Binding the anti-sigma F factor antagonist

How does a small protein grip a surface that mixes oil and charge? On the anti-sigma F factor antagonist from Bacillota, our site is a set of helices bearing isoleucines and valines among arginines, lysine and glutamate. Nonpolar groups generally gain from burial, whereas charges need water or a partner.

The target sequence: MELTANITGNILICRVKGELDHHTAEEFRTFVDYNMENNPVKHLLLDLTHLSFMDSSGIGALIGRYKKVSSTGGRVMVVNENKQVSRVFEVSGIYEIIKSYSSISKAINDI

The starting binder, a 70-residue minibinder: SRLERIRRKFERIKRRVKNKEDLILALLSVYLLYMPEEEHDEVKSEMEKMKTADEMIAYLLKRLKEGFAQ

Predicted structure:
């Protein structure tokens, strides 16, 4: 799993490449939490374009970040076009709490 | 009411769930969203010890029922 972070305005943009599963979820949580805590950002945008797989461990990490960001009035947004990830989001109910976009610019423009 | 919102989530889940694996994912997601974070690690640890989907489903239903009961 590869992780990168960029900042645009008050938005932390985290790009996730590879798989977000039981083996990688803790690294993902630690990376996002560190960057949210150490930068002047309010919102989290997860760029999952290059994510090939997500399971229940990934969903748990995502929900945890949603609860943290929401507790301070921020939004969590995702960019994803992968059908496996979309199916996992639909089954888990993620779309009820996190809006998905086809691009980073669309997500930023919706804030 | 929080209980009524959670009940409505269950009804929506029932309509889109096709198999036991999907049901486990859906139930766990509801649990993680609505239950105290300090309980999350225990639930995950207990589920890792289970060998069948039926055990996991029964466990999650029990934990959700206990969490929403008095």

Every structure and change in binding here is predicted, and none is measured. Each variant is made from the running best, at first the starting binder, and compared with it. Its substitutions carry forward only when it takes over that role.

Q: With R12K in helix 1 and L25I in helix 2, would the binder hold the target more firmly?

A: No, less firmly, by prediction. Binder Arg12 forms a salt bridge with target Glu96, which lysine only grazes. Leu25 nestles against the target's Ser56, Ile59, Val88, Val91 and Ser92, while isoleucine, branching nearer the backbone, misses Ile59. Either loss could matter.

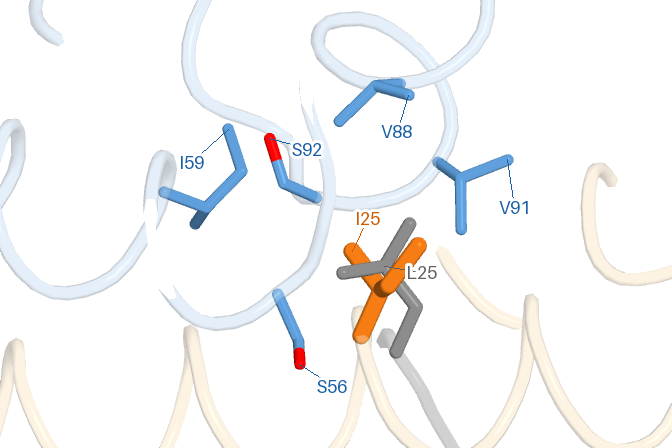
L25I among target Ser56, Ile59, Val88, Val91 and Ser92, with the old side chain gray, the new orange and target residues blue. These views use one predicted model apiece and draw its polar contacts as dashes; the text counts only contacts that most of the models share.

Q: Is R7E, in helix 1, expected to keep, gain or lose binding?

A: It is likely to keep it, and the running best stands. Neither side chain has a steady target contact, although binder Leu25 loses touch with target Val88.

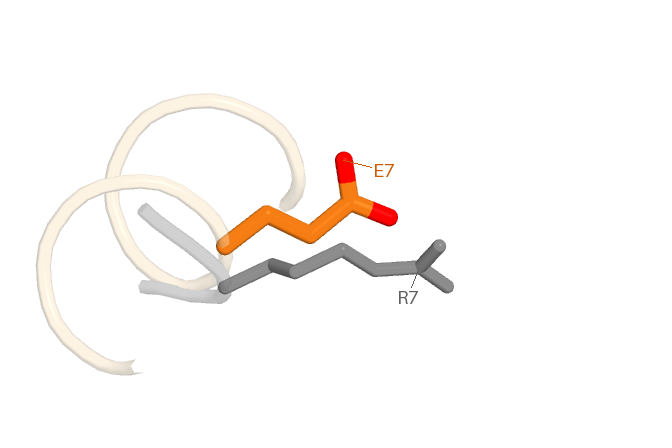
R7E, with no target residue close enough to draw.

Q: Does L33E, in helix 2, give the target a stronger partner?

A: No, a far weaker one is predicted, with no reliable pose. Binder Leu33 lies against target Ile63, Tyr66 and Ile97, where burying a carboxylate is probably costly.

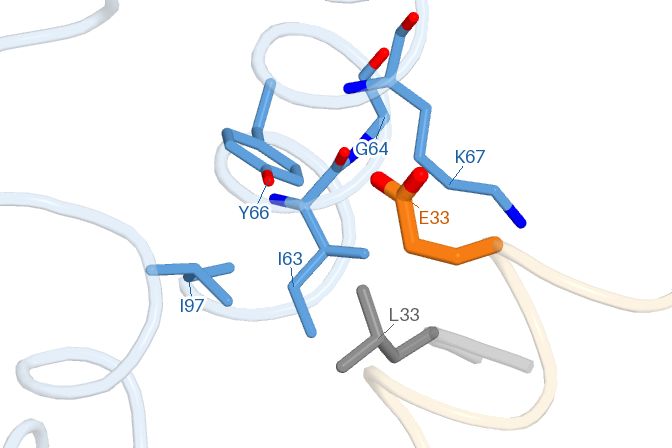
L33E laid onto the earlier pose, near target Ile63, Tyr66, Lys67 and Ile97.

Q: Imagine K9H in helix 1 with E48Y in helix 3. How does affinity compare?

A: Predicted affinity is lower. Binder Lys9 pairs its charge with target Glu96, whereas histidine, usually neutral, merely rests there. Binder Arg16 also loses hydrogen bonds to the target backbone. Position 48 makes no lasting contact, but its share cannot be separated.

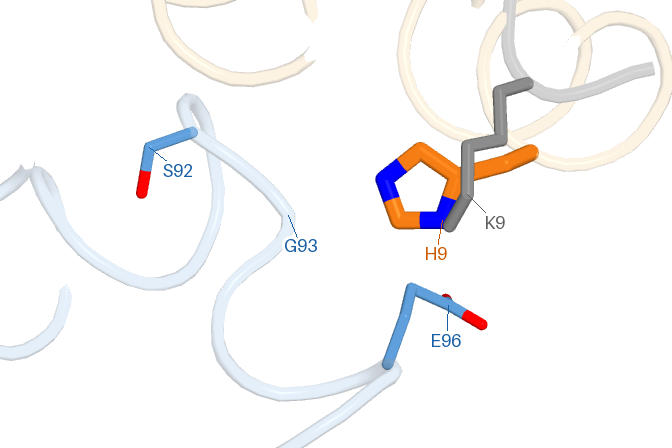
K9H beside target Ser92, Gly93 and Glu96.

Q: What do D22Y in helix 2 and E48S in helix 3 do to target engagement?

A: Engagement is probably stronger, and this becomes the running best. Binder Asp22 bridges to target Arg87 and touches Val91; tyrosine instead leans on Arg87, and Ser48 stays clear. The pose shifts, loosening helix 1 while binder Glu37 pairs with target Arg29 and binder Lys44 hydrogen-bonds to target Ser56. These helix 3 contacts may explain the gain.

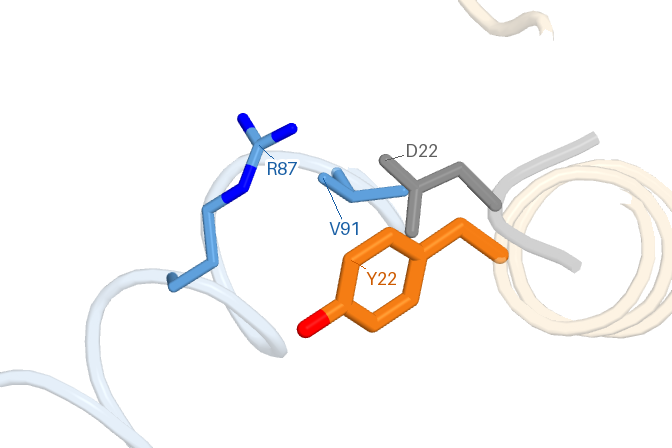
D22Y beside target Arg87 and Val91.

Q: With R7E on this new background, would the binder hold more firmly?

A: Yes, by prediction, so Glu7 joins the running best. This helix 1 position still has no steady contact, leaving the gain unexplained.

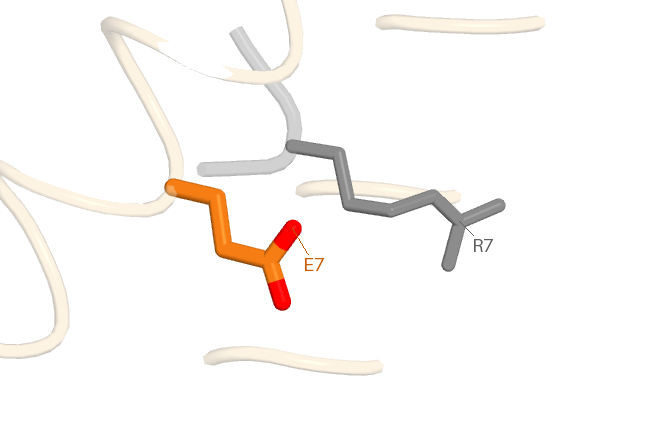
R7E, with no target residue within drawing range.

Q: Should R16N in helix 1 with L32S in helix 2 keep, gain or lose binding?

A: The pair is likely to lose binding. Binder Arg16 bridges to target Glu90 and touches Val91, while neutral asparagine only brushes Arg87. Ser32 keeps leucine's contact with target Ile63 and its backbone hydrogen bond to Lys67, but offers less nonpolar surface. Both could contribute.

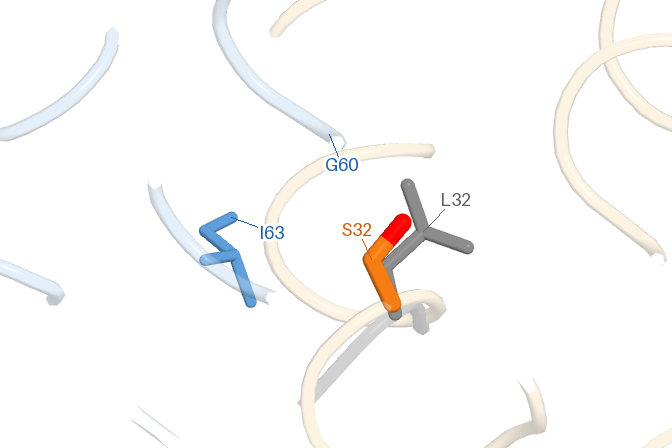
L32S beside target Gly60 and Ile63.

Q: Do L33V in helix 2 and E37N in helix 3 make a stronger partner?

A: No, a weaker one is expected. Binder Val33 retains leucine's contact with target Ile97 and adds a backbone hydrogen bond to Lys67. Glu37, however, bridges to target Arg29 and Arg65, and asparagine trades these for contact with Gly60. The missing charge is a plausible cause.

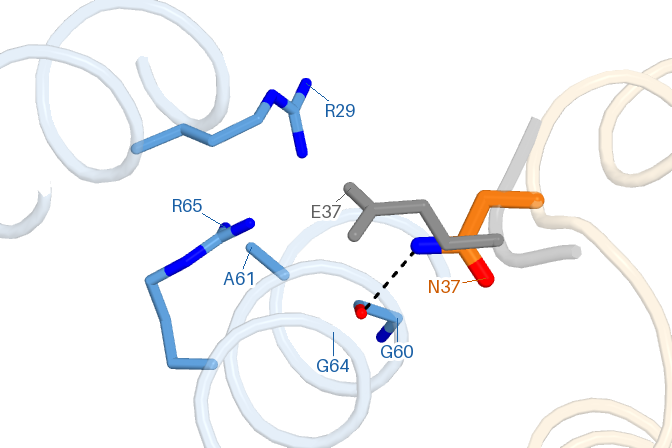
E37N near target Arg29, Gly60 and Arg65.

Q: Picture Y22D in helix 2 with E46R in helix 3. Where does affinity stand?

A: It is predicted to be far lower. Binder Tyr22 now only skims target Gln84 and Val88, and aspartate recovers the Arg87 salt bridge and Val91 contact. Yet binder Arg16 loses target Glu90, and Val17 loses target Val91, perhaps outweighing that recovery. Position 46 stays off the interface.

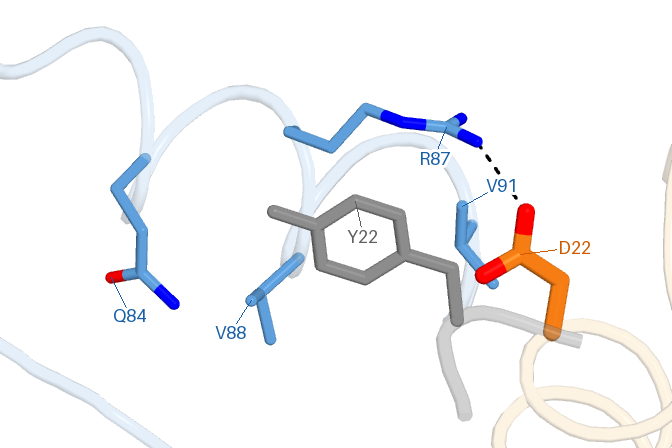
Y22D near target Gln84, Arg87, Val88 and Val91.

Q: What follows from Y22D alone?

A: Probably far weaker engagement, so the drop does not require E46R. The pose shifts, and binder Asp22 touches target Val91 without bridging to Arg87. Binder Arg12 regains target Glu96, but the bridges from Arg16 to target Glu90 and from Glu37 to target Arg29 disappear.

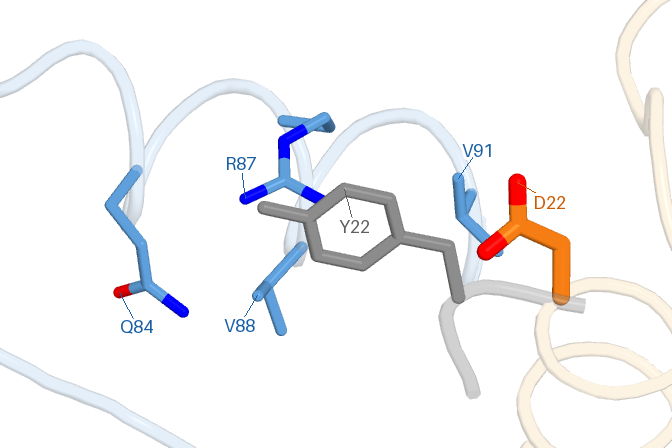
Y22D with target Gln84, Arg87, Val88 and Val91.

Q: Would R16I in helix 1 and S29V in helix 2 tighten the hold?

A: No, the predicted hold is far looser and the pose uncertain. Isoleucine cannot reproduce binder Arg16's bridge to target Glu90. Binder Ser29 lightly touches the target's Ile59, Ile63, Val88, Ser92 and Ile94, where a branched valine might be cramped.

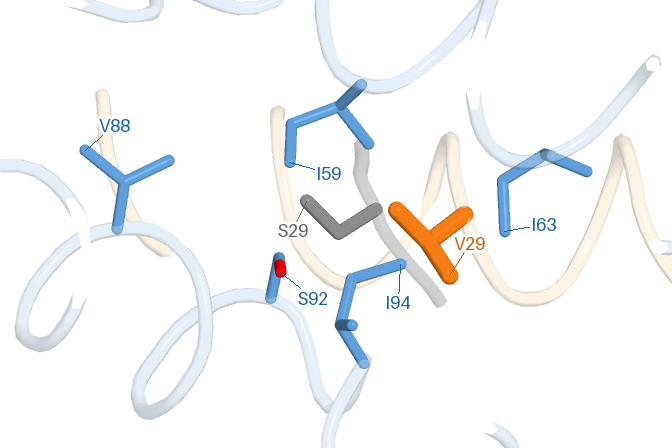
S29V among target Ile59, Ile63, Val88, Ser92 and Ile94.

Q: Is M47L, in helix 3, expected to keep, gain or lose binding?

A: It is likely to keep it, and is not carried forward. One nonpolar side chain replaces another, and neither steadily touches the target.

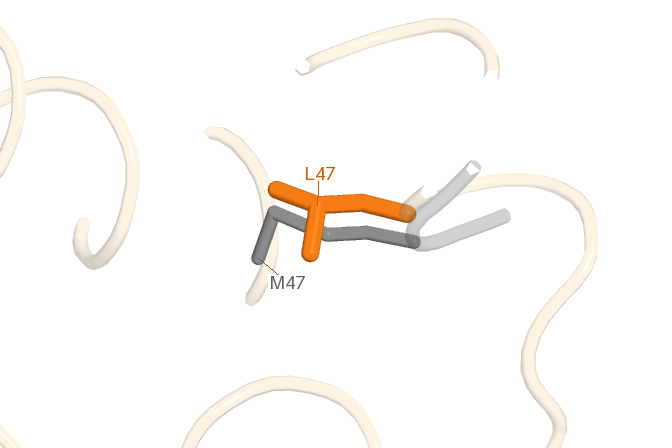
M47L, with no target residue near enough to show.

Q: Do Y22Q in helix 2 and E37S in helix 3 offer a stronger partner?

A: No, a much weaker one is predicted, and its placement is doubtful. Glutamine removes a lightly engaged ring, and serine cannot supply binder Glu37's bridges to target Arg29 and Arg65. Neither can be singled out.

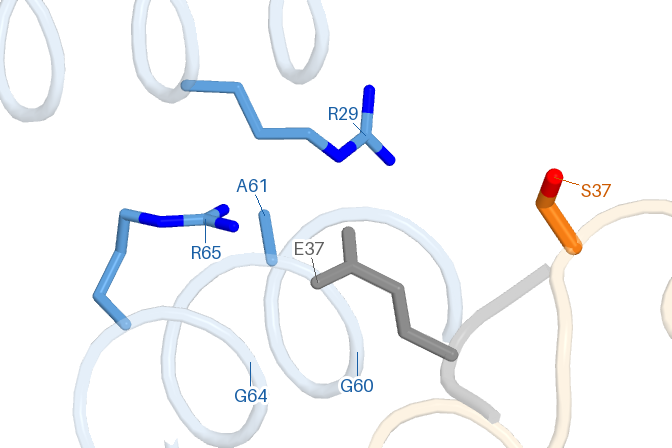
E37S laid onto the earlier pose, near target Arg29, Gly60 and Arg65.

Q: Suppose Y22D comes with M56V, in helix 4. How does affinity compare?

A: Predicted affinity is far higher, making this the running best. Replacing tyrosine, binder Asp22 bridges to target Arg87 and touches Val91, while Leu25 gains target Val91 and Ser92. Since Y22D alone fares badly, M56V appears to make the difference. Neither Met56 nor Val56 of the binder has a steady target contact, and the E46R variant shows much the same gains, so contacts do not explain why.

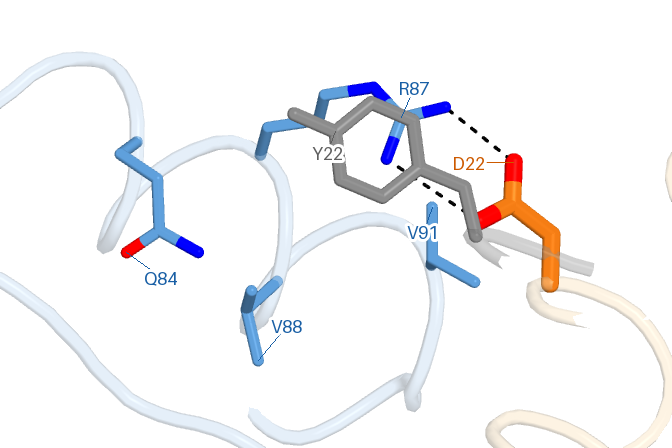
Y22D facing target Gln84, Arg87, Val88 and Val91.

Q: What do L25M and L32Y, both in helix 2, mean for engagement?

A: It is probably weaker. Binder Met25 reaches target Met54 and Asp55, giving up leucine's contacts with Ser56, Val91 and Ser92. Tyr32 spreads from target Ile63 onto Ile59 and Gly60, and binder Lys9 loses target Glu96. The new shapes may seat the helix differently.

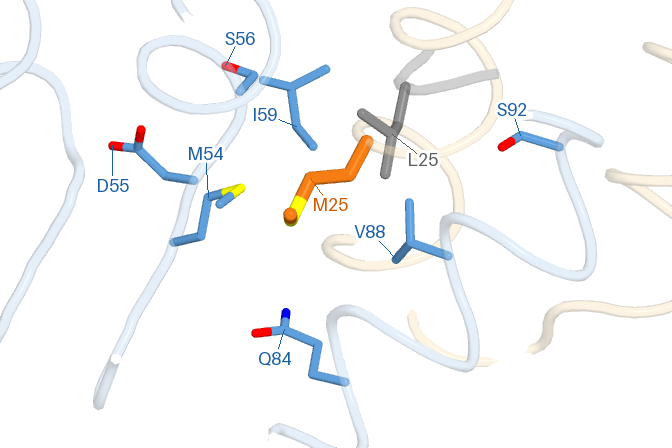
L25M near target Met54, Asp55, Ser56, Ile59 and Val88.

Q: Would L32Y by itself hold the target more firmly?

A: No, far less firmly, by prediction. The ring keeps leucine's contacts and adds target Gly60, but binder His40 loses its hydrogen bonds and packing with target Ser56. Its bulk may displace helix 3. The milder result alongside L25M suggests the cost depends on its neighbours.

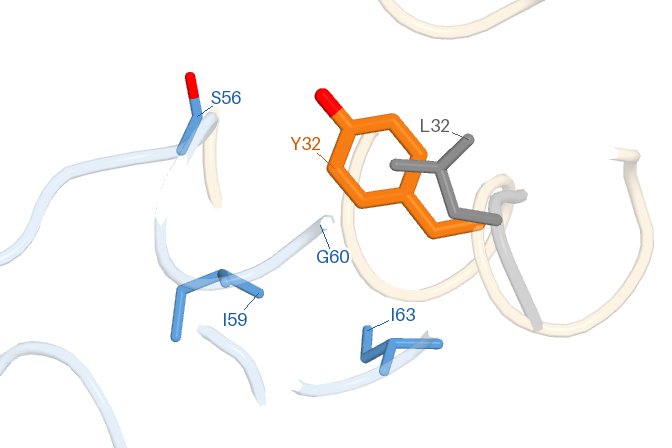
L32Y beside target Ser56, Ile59, Gly60 and Ile63.

Q: Should E37Y, in helix 3, keep, gain or lose binding?

A: It is likely to lose binding. Binder Glu37 bridges to target Arg65; tyrosine instead lies against Arg29, Gly60 and Ala61, and binder Leu32 slips off target Ile63. Added surface apparently cannot replace the charge pair.

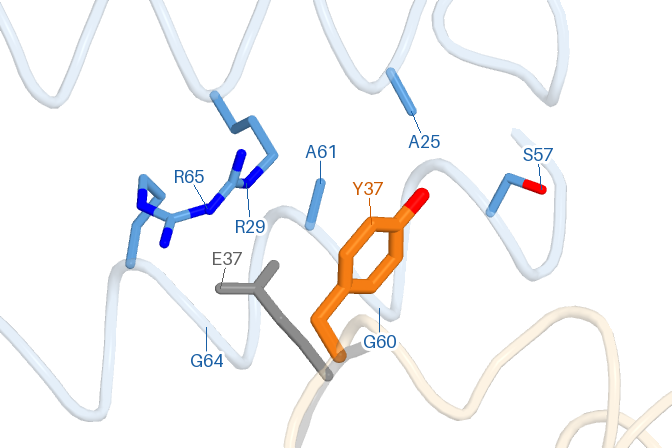
E37Y near target Arg29, Gly60, Ala61 and Arg65.

Q: Do R16L in helix 1 and E37T in helix 3 make a stronger partner?

A: No, a far weaker one is expected. Binder Arg16 only brushes target Val91, and in a shifted pose Leu16 makes a backbone hydrogen bond to target Arg87. Thr37 gives up target Arg65 and just grazes Lys67. The bridges from binder Lys9 and Asp22 also vanish, which may compound the loss.

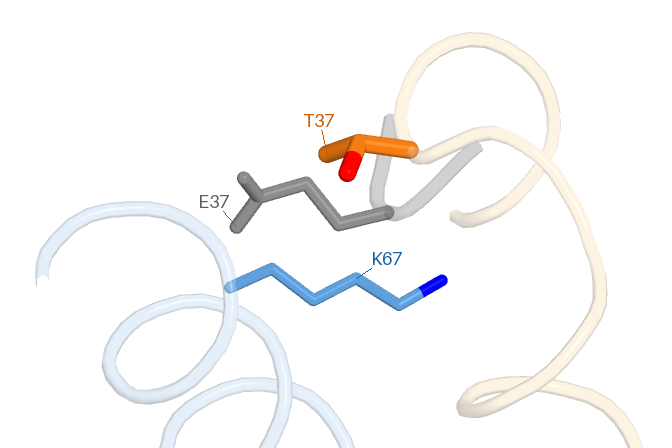
E37T near target Lys67, with the old binder laid onto the new pose.

The best design overall comes from the Y22D and M56V variant: SRLERIERKFERIKRRVKNKEDLILALLSVYLLYMPEEEHDEVKSEMSKMKTADEVIAYLLKRLKEGFAQ

Its interface is modelled confidently, and it is predicted to bind far better than the start. With Asp22 restored, it differs only by R7E, E48S and M56V, none of which steadily touches the target.

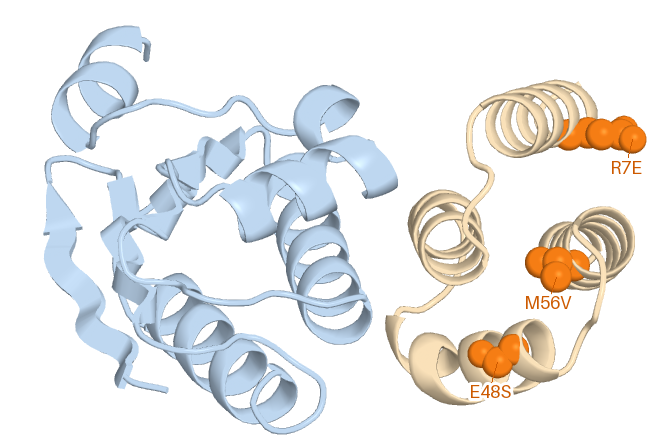
The final complex, target pale blue and binder pale orange, with side chains changed from the start as orange spheres.

What does this target want? The predictions favor a nonpolar centre on binder helix 2: Leu25 against target Ile59, Val88 and Val91, Leu32 on target Ile63, and Leu33 on target Ile63 and Tyr66, with small Ala26 and Ser29 between them. Around it they favor complementary charges, with binder Lys9, Asp22 and Glu37 meeting target Glu96, Arg87 and Arg65 respectively, although Asp22 pays off only in some backgrounds. Binder His40 and Lys44 add hydrogen bonds to target Ser56.

They disfavor an acid at binder position 33, tyrosine at 32 and losing the acid at 37. Variants replacing binder Arg16 also fall behind, though always with a second substitution. Positions away from the interface deserve testing too, since their predicted effects can be substantial even when no contact explains them.